Binding a PilZ domain with a minibinder

How can a small protein grip a surface that is partly oily and partly charged? The site on this target, a PilZ domain-containing protein from unclassified Acidobacteriota, combines strands bearing small side chains with loops bearing aromatic and basic ones. A binder must cover the nonpolar surface without stranding charges away from water or a partner.

The target sequence is: MHNSEGRFIRSGFHRASRYPFAASIELTDVQSDRLLSARTTNLGLFGCYVHTTGPFPAGTKVSLRITHGGTSVAALGKVAHCNQNSGMGIAFTSIEPLSKAILEKWLASLRTG

The starting 77-residue minibinder is: SNQYTFNFFAFVPEEFREEGERFERRFERKKRRLLRRIRREGASEEEAQRRLSEFFKEQFDALMEMLEEAEERRRRQ

The predicted pose of the binder on its target:
Amino acid sequence: MHNSEGRFIRSGFHRASRYPFAASIELTDVQSDRLLSARTTNLGLFGCYVHTTGPFPAGTKVSLRITHGGTSVAALGKVAHCNQNSGMGIAFTSIEPLSKAILEKWLASLRTG
Amino acid sequence: SNQYTFNFFAFVPEEFREEGERFERRFERKKRRLLRRIRREGASEEEAQRRLSEFFKEQFDALMEMLEEAEERRRRQ
Repeated sequence: MHNSEGRFIRSGFHRASRYPFAASIELTDVQSDRLLSARTTNLGLFGCYVHTTGPFPAGTKVSLRITHGGTSVAALGKVAHCNQNSGMGIAFTSIEPLSKAILEKWLASLRTG
Repeated sequence: SNQYTFNFFAFVPEEFREEGERFERRFERKKRRLLRRIRREGASEEEAQRRLSEFFKEQFDALMEMLEEAEERRRRQ
């Protein structure tokens, strides 16, 4: 965890914290109702990264929906960090059980290839 | 300045509270060192913002990795 280079675990048995994952995402700033449509670049159990040149500021509370392969995951989250030229990292703060099951299924598929 | 340390540790699940707190202490130390280095090097405001943004992204990624590893260990027990 301190710099990923310091670990000795073989990648074949280790779950990554986030996986490359390109999917459509819609985020709504829950306080302003501003909508942002963009794409993810990675996804994990606790968050994702969103590629955009117009990220919401860090601290923004969001409602989000990620769509992949005909199914969707909805969650509440918060912008953890942002960079105007690359995007923003989102921490998931609340996920309903049905969405969490779908998220876990997506991640299991990404681990097996 | 406070835009760099807004409350993103608050989402750490209670069962991983001690690991999260340990991570946060190391994070704060690293942040302080980075800010001192930026100041001493005389970095422009733009370069300072870029370096801090990269640092926060790296730390967020590391925190996510720690949480996933902790969750995996919990599920195997």

All structures and binding effects described here come from computation, and none from measurement. The binder meets the target through its N-terminal loop and second helix. Each mutant is compared with the parent, meaning the best design up to that point.

Q: Is L67M, in the binder's second helix, likely to be harmful to binding?

A: No, it is predicted to be neutral. Binder Leu67 rests against target Phe46, and methionine does the same. Both are nonpolar and suit a helix, which probably makes them interchangeable here. The parent is kept.

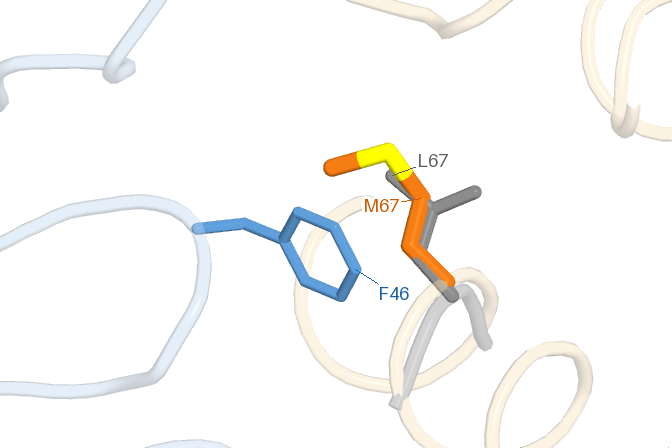
L67M beside target Phe46, with the old side chain gray, the new one orange and target residues blue. Throughout, dashed lines are the polar contacts of just the one model drawn; only those that persist from model to model count as bonds in the text.

Q: Assuming the R76E mutant were built, would it beat the parent at binding the target?

A: Probably not; they are predicted to be even. Position 76, near the end of the binder's second helix, has no lasting target contact as arginine or glutamate, so the charge reversal appears to matter little. The parent is kept.

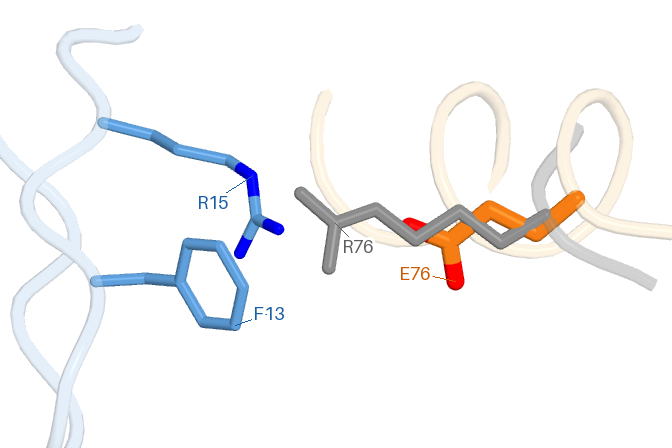
R76E with target Phe13 and Arg15.

Q: Is L67V best classed as a stronger binder, a weaker binder or no change?

A: A weaker binder, by prediction. Binder Leu67 lies against target Phe46, whereas the valine mutant cannot be placed reliably on the target. Valine is shorter than leucine or methionine, and its branching near the backbone suits helices poorly. Either drawback could be responsible, and Leu67 stays.

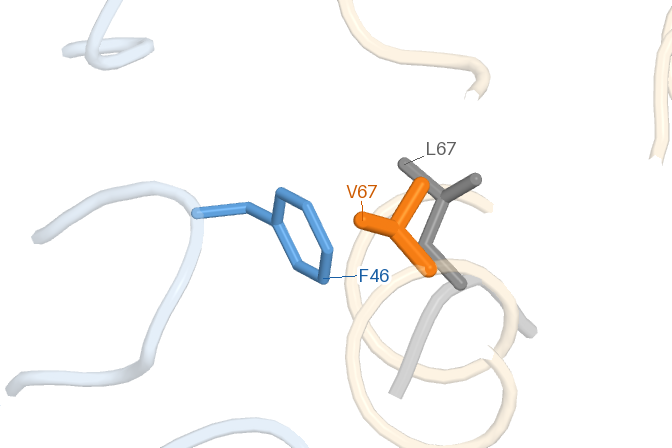
L67V laid onto the parent's pose, with target Phe46.

Q: Is F60L, in the second helix, likely to make the binder stickier toward the target?

A: No, it is expected to be less sticky. Binder Phe60 sits on target Ala80, Gly89, Ile90 and Ala91, also touching Arg18 and His81. With leucine, no dependable bound arrangement emerges. Small target residues leave room for a broad ring, and leucine probably fills that space less well. Phe60 stays.

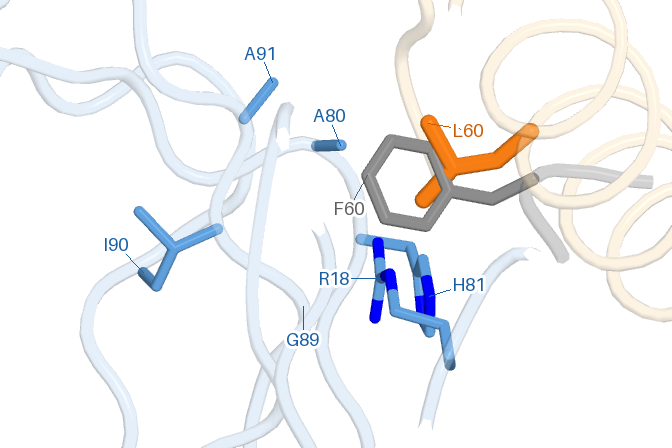
F60L with target Arg18, Ala80, His81, Gly89, Ile90 and Ala91.

Q: Would you expect E69P to destabilise the binder–target complex?

A: Yes, the complex is predicted to be destabilised. Binder Glu69 has no steady partner in the parent, and the mutant's placement is uncertain, so no specific lost contact explains this. Proline lacks a backbone amide hydrogen and probably distorts the second helix, right beside the target-facing Leu67 and Glu68. The substitution is dropped.

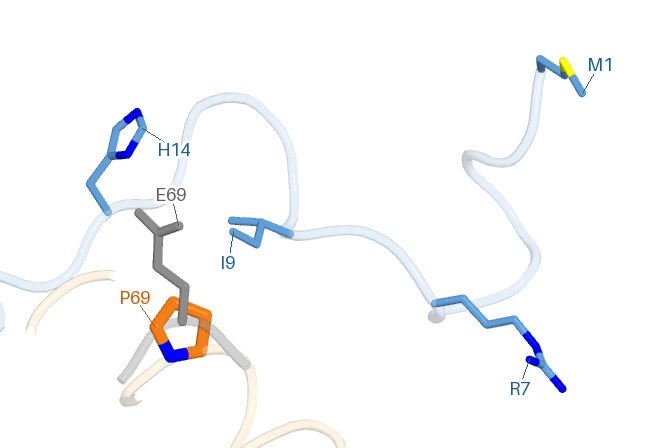
E69P with target Met1, Arg7, Ile9 and His14.

Q: Is binding impaired by F6H together with R76M?

A: No, predicted binding is preserved. In the binder's loop, Phe6 lies against target Ala58 and Gly59, while the more polar His6 only grazes Ala80 and His81. Position 76 stays out of contact. Elsewhere, binder Phe11 gains target Thr93 and binder Glu71 gains target Leu45, perhaps offsetting the loss. Neither substitution is retained.

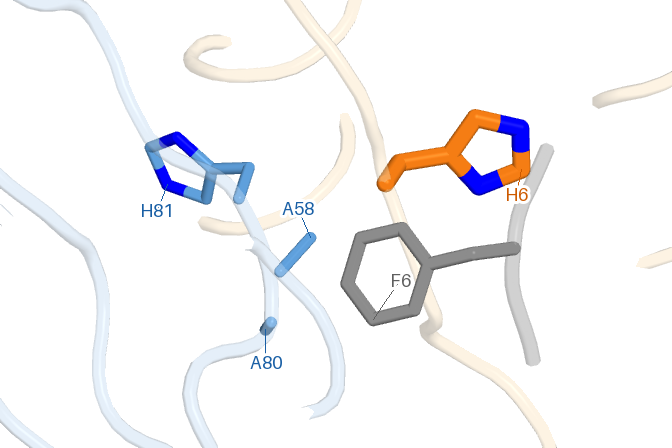
F6H with target Ala58, Ala80 and His81, the old binder laid onto the new pose.

Q: Is F60L combined with R76D likely to be harmful to binding?

A: Yes, the pair is predicted to be harmful. The ring of binder Phe60 is removed from the target's strands, and the mutant has no reliable pose. Binder Arg76 has no steady contact to lose. F60L alone is already unfavorable and could account for the result, leaving the aspartate's effect unknown. The parent is kept.

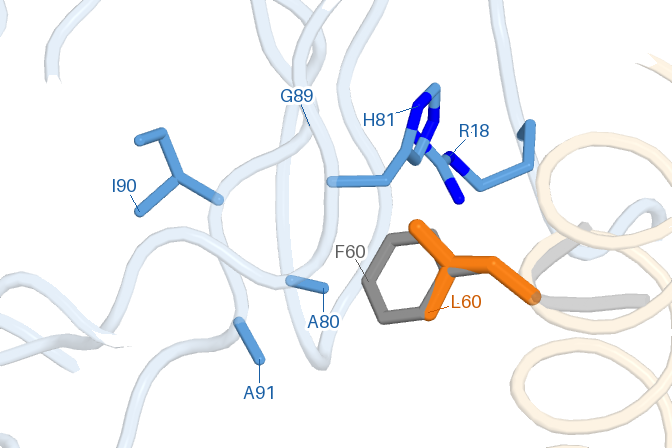
F60L with target Arg18, Ala80, His81, Gly89, Ile90 and Ala91.

Q: If the N7I mutant were built, would it outdo the parent at binding?

A: Most likely, yes, according to the prediction. Asn7 in the binder's loop has no consistent target contact, but isoleucine settles against target Ala58. A nonpolar side chain can cover alanine's methyl group without the cost of pulling an amide out of water, a plausible source of the gain. This mutant becomes the parent.

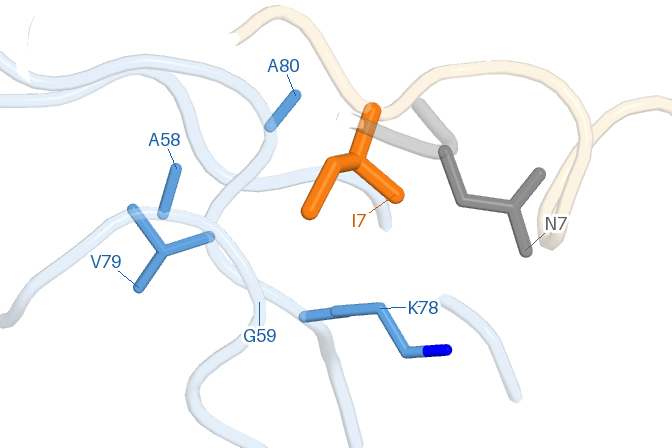
N7I with target Ala58, Gly59, Lys78, Val79 and Ala80, the old binder laid onto the new pose.

Q: Where does F56G belong: stronger binder, weaker binder or no change?

A: It is a predicted stronger binder. Phe56, in the binder's second helix, presses on target His81, which glycine hardly reaches. The contacts do not explain the improvement, and glycine usually weakens helices. Removing the ring might let the helix seat more comfortably, but that is conjecture. F56G is carried forward.

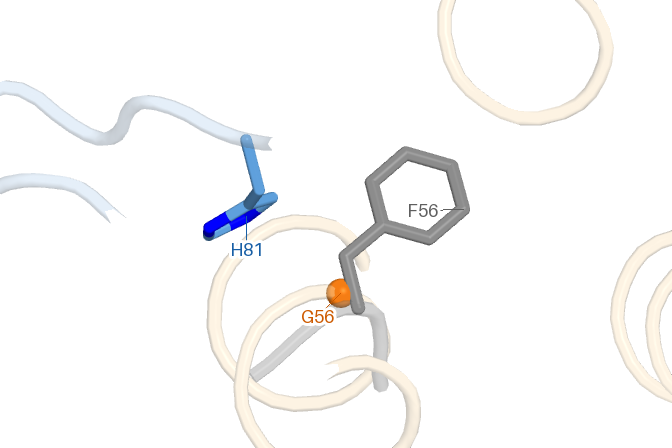
F56G with target His81.

Q: Is I7N likely to make the binder cling more tightly to the target?

A: No, its predicted grip is looser. Binder Ile7 now touches target Ala58 and Ala80. Asparagine contacts Ala58 and Gly59 and forms a backbone-to-backbone hydrogen bond with Ala80, yet still falls behind. Isoleucine is thus favored with either residue at 56, probably because nonpolar cover suits these alanines. Ile7 stays.

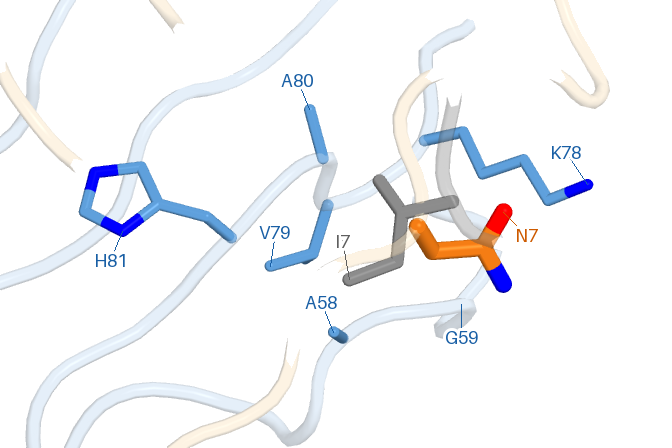
I7N with target Ala58, Gly59, Lys78, Val79, Ala80 and His81.

Q: Would you expect M64G with E68S to destabilise the complex?

A: Yes, and the predicted loss is large. In the binder's second helix, Met64 covers target Phe46 and Gly47. Binder Glu68 lies along target Gly44, Leu45 and Phe46 and hydrogen-bonds to the Leu45 backbone. The mutant cannot be positioned with confidence. Shortening both side chains probably strips away the hold on this loop, though their separate shares are unknown. Both substitutions are dropped.

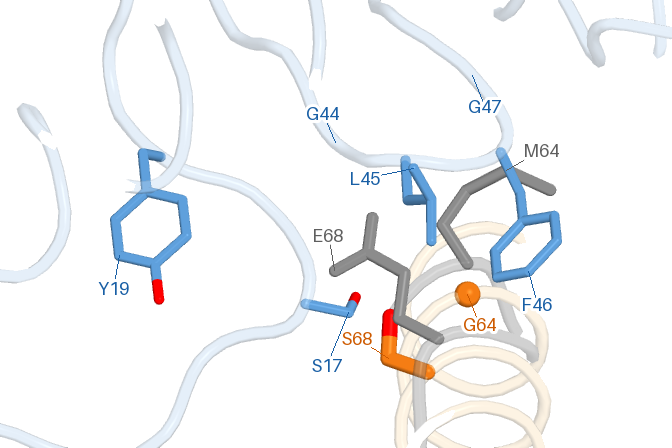
M64G and E68S with target Ser17, Tyr19, Gly44, Leu45, Phe46 and Gly47.

Q: Is binding impaired by F16Y together with S53G?

A: Not at all; predicted binding is enhanced. Binder Phe16, in a loop, touches target Phe46, while tyrosine makes no steady contact. In the second helix, binder Ser53 touches and hydrogen-bonds to target Asn83, whereas Gly53 uses its backbone to hydrogen-bond with His81 and Asn83. Glycine may allow a closer approach, but neither substitution is tested alone. Both are carried forward.

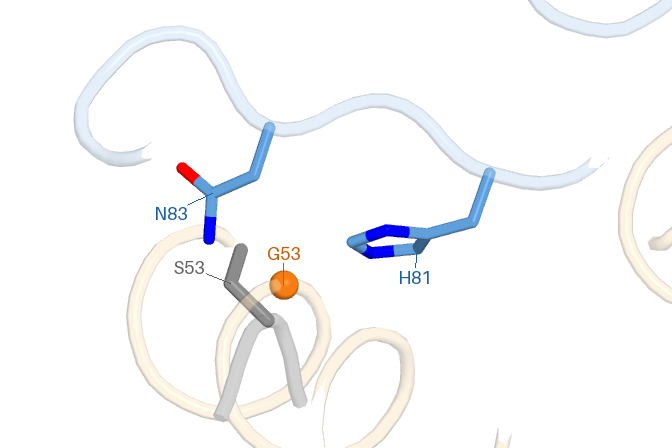
S53G with target His81 and Asn83.

Q: Are A10E and F11V, made together in the binder's loop, likely to harm binding?

A: No, they are predicted to be beneficial. Binder Ala10 has no regular partner, but glutamate forms a salt bridge with target Lys78. Binder Val11 keeps the phenylalanine's contacts with target Lys78, Ala80 and Ala91, giving up Thr93. Binder Pro13 also leaves target Phe46. The new charge pair is a plausible contributor, although credit belongs to the two substitutions jointly. This mutant becomes the parent.

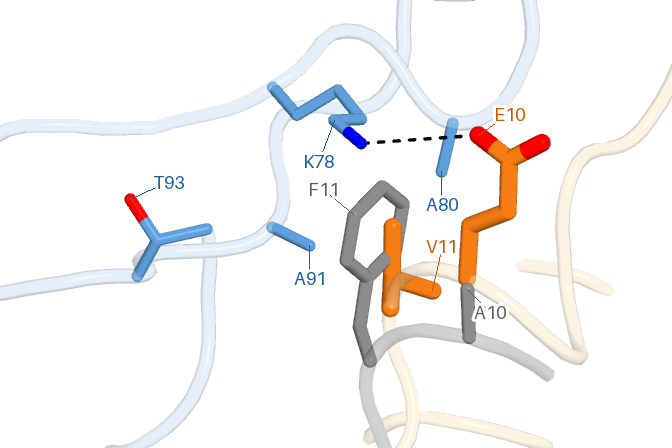
A10E and F11V with target Lys78, Ala80, Ala91 and Thr93.

Q: Assuming a mutant with I7F and E10Y were built, would it beat the parent?

A: Probably not; it is predicted to fall far short. Binder Ile7 touches target Ala58 and shares a backbone hydrogen bond with Ala80, while Phe7 merely rests on Ala80. Binder Tyr10 only brushes target Lys78, so the salt bridge disappears, and binder Phe6 loses target His81. The bulky rings may unseat the loop, but the blame cannot be divided. The parent is kept.

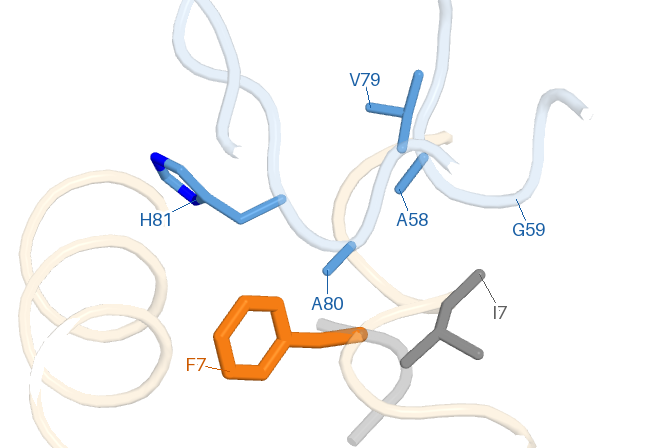
I7F with target Ala58, Gly59, Val79, Ala80 and His81.

Q: Does I38M with R75E count as a stronger binder, a weaker binder or no change?

A: It is modelled as a weaker binder. Position 38, in the binder's first helix, has no steady target contact either way. Binder Arg75, in the second helix, forms a salt bridge with target Glu104 despite the like charge of Lys100 nearby, and glutamate engages neither. Binder Glu68 also loses its salt bridge to target Arg18 and its hydrogen bond to the Leu45 backbone. These losses suggest R75E as the cause, without excluding I38M. Both are dropped.

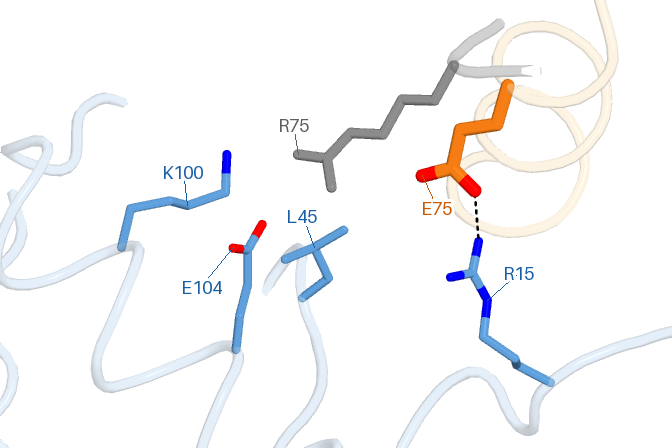
R75E with target Arg15, Leu45, Lys100 and Glu104.

Q: Is F6V with I7D likely to make the binder stickier?

A: No, predicted stickiness is about unchanged. Binder Asp7 loses contact, but Val6, replacing a phenylalanine that touches target His81, takes over the packing on Ala58 and the backbone bond to Ala80. It also packs against Ala80. The loop seems to shift so that another branched nonpolar residue does the isoleucine's job.

Elsewhere, binder Tyr4 gains a backbone hydrogen bond with target Cys82, and binder Pro13 and Phe60 pick up target Phe46 and His81, respectively. Binder Asp61 loses its hydrogen bond to target Asn42, and binder Glu68 its salt bridge to Arg18. Gains and losses apparently balance, and the parent is kept.

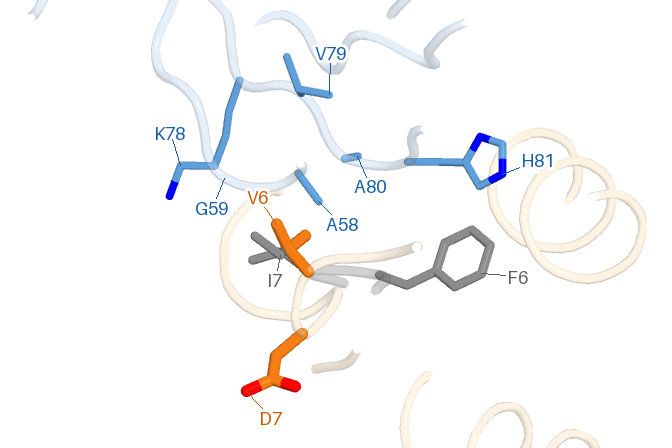
F6V and I7D with target Ala58, Gly59, Lys78, Val79, Ala80 and His81.

Q: Would you expect Q3G to destabilise the complex?

A: No, computed stability stays about the same. Gln3, near the binder's N-terminus, only skims target Cys82, Asn83 and Gln84, and glycine still skims the first two. Binder Pro13 gains target Phe46 without evident benefit. The glutamine probably contributes little, and the parent is kept.

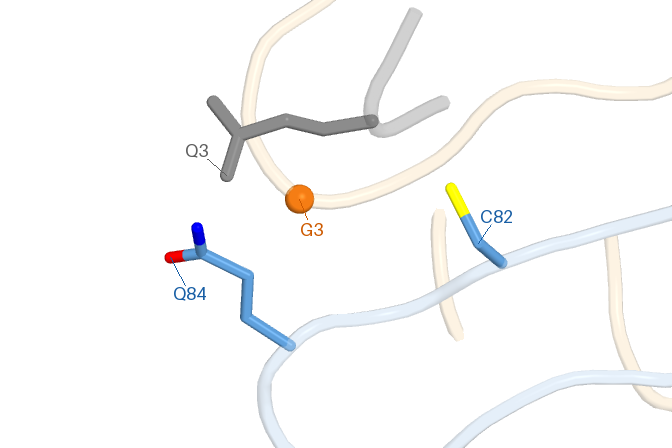
Q3G with target Cys82 and Gln84.

Q: Is binding impaired by Q49K?

A: No, it is expected to be preserved. Gln49, in the binder's second helix, makes glancing contact with target Asn83, and lysine has no steady partner. Exchanging long polar side chains at the interface's edge appears to cost little. The parent is kept.

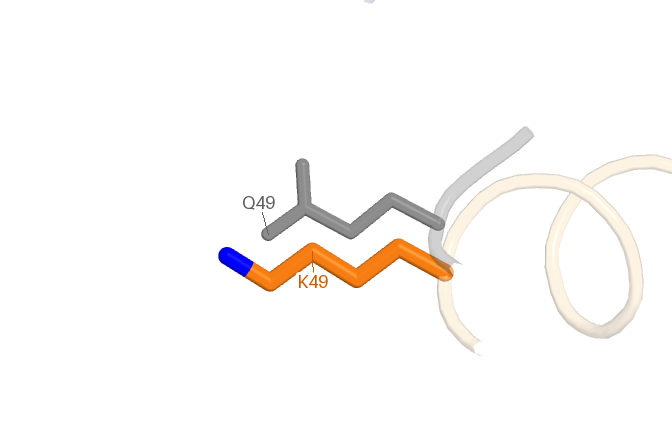
Q49K, with no target residue close enough to be drawn.

The best design overall carries N7I, A10E, F11V, F16Y, S53G and F56G. It is predicted to bind far better than the starting design, with a confidently modelled interface.

Its sequence is: SNQYTFIFFEVVPEEYREEGERFERRFERKKRRLLRRIRREGASEEEAQRRLGEFGKEQFDALMEMLEEAEERRRRQ

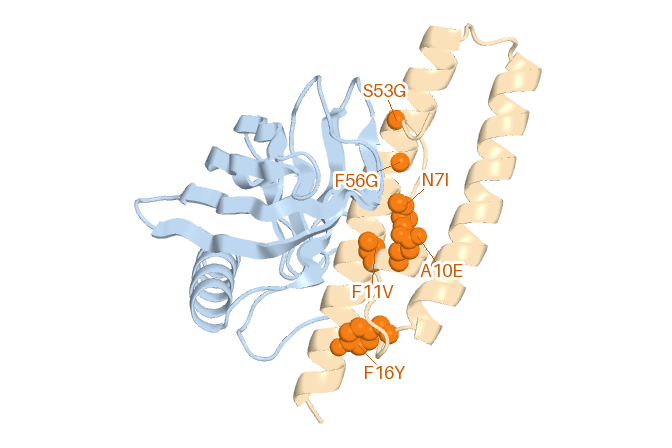
The final complex, with the target pale blue, the binder pale orange and side chains that differ from the start as orange spheres.

For this target, the predictions favor an aromatic ring at binder position 60, lying on the strand surface around target Tyr49, Ala80 and Gly89. At target Phe46 they favor long nonpolar side chains: methionine at binder position 64 and leucine or methionine at 67. The binder's loop does well with a branched nonpolar residue beside target Ala58 and a backbone hydrogen bond to Ala80, supplied by Ile7 or, in a shifted loop, Val6. Binder Val11 covers target Ala80 and Ala91.

Around these patches, the favored design matches charges. Binder Glu10 pairs with target Lys78, Asp61 and Glu68 with Arg18, Glu65 and Glu69 with Arg15, and Arg75 with Glu104, though no pair's contribution is isolated. Glycine is favored at binder position 56 and, alongside Tyr16, at 53, both near target His81. Positions 3, 49 and 76 appear tolerant.

The predictions argue against leucine at binder position 60, valine at 67, proline at 69 and asparagine at 7. They also disfavor glutamate at 75 combined with methionine at 38 and, most strongly, shortening 64 and 68 together or placing aromatic rings at both 7 and 10.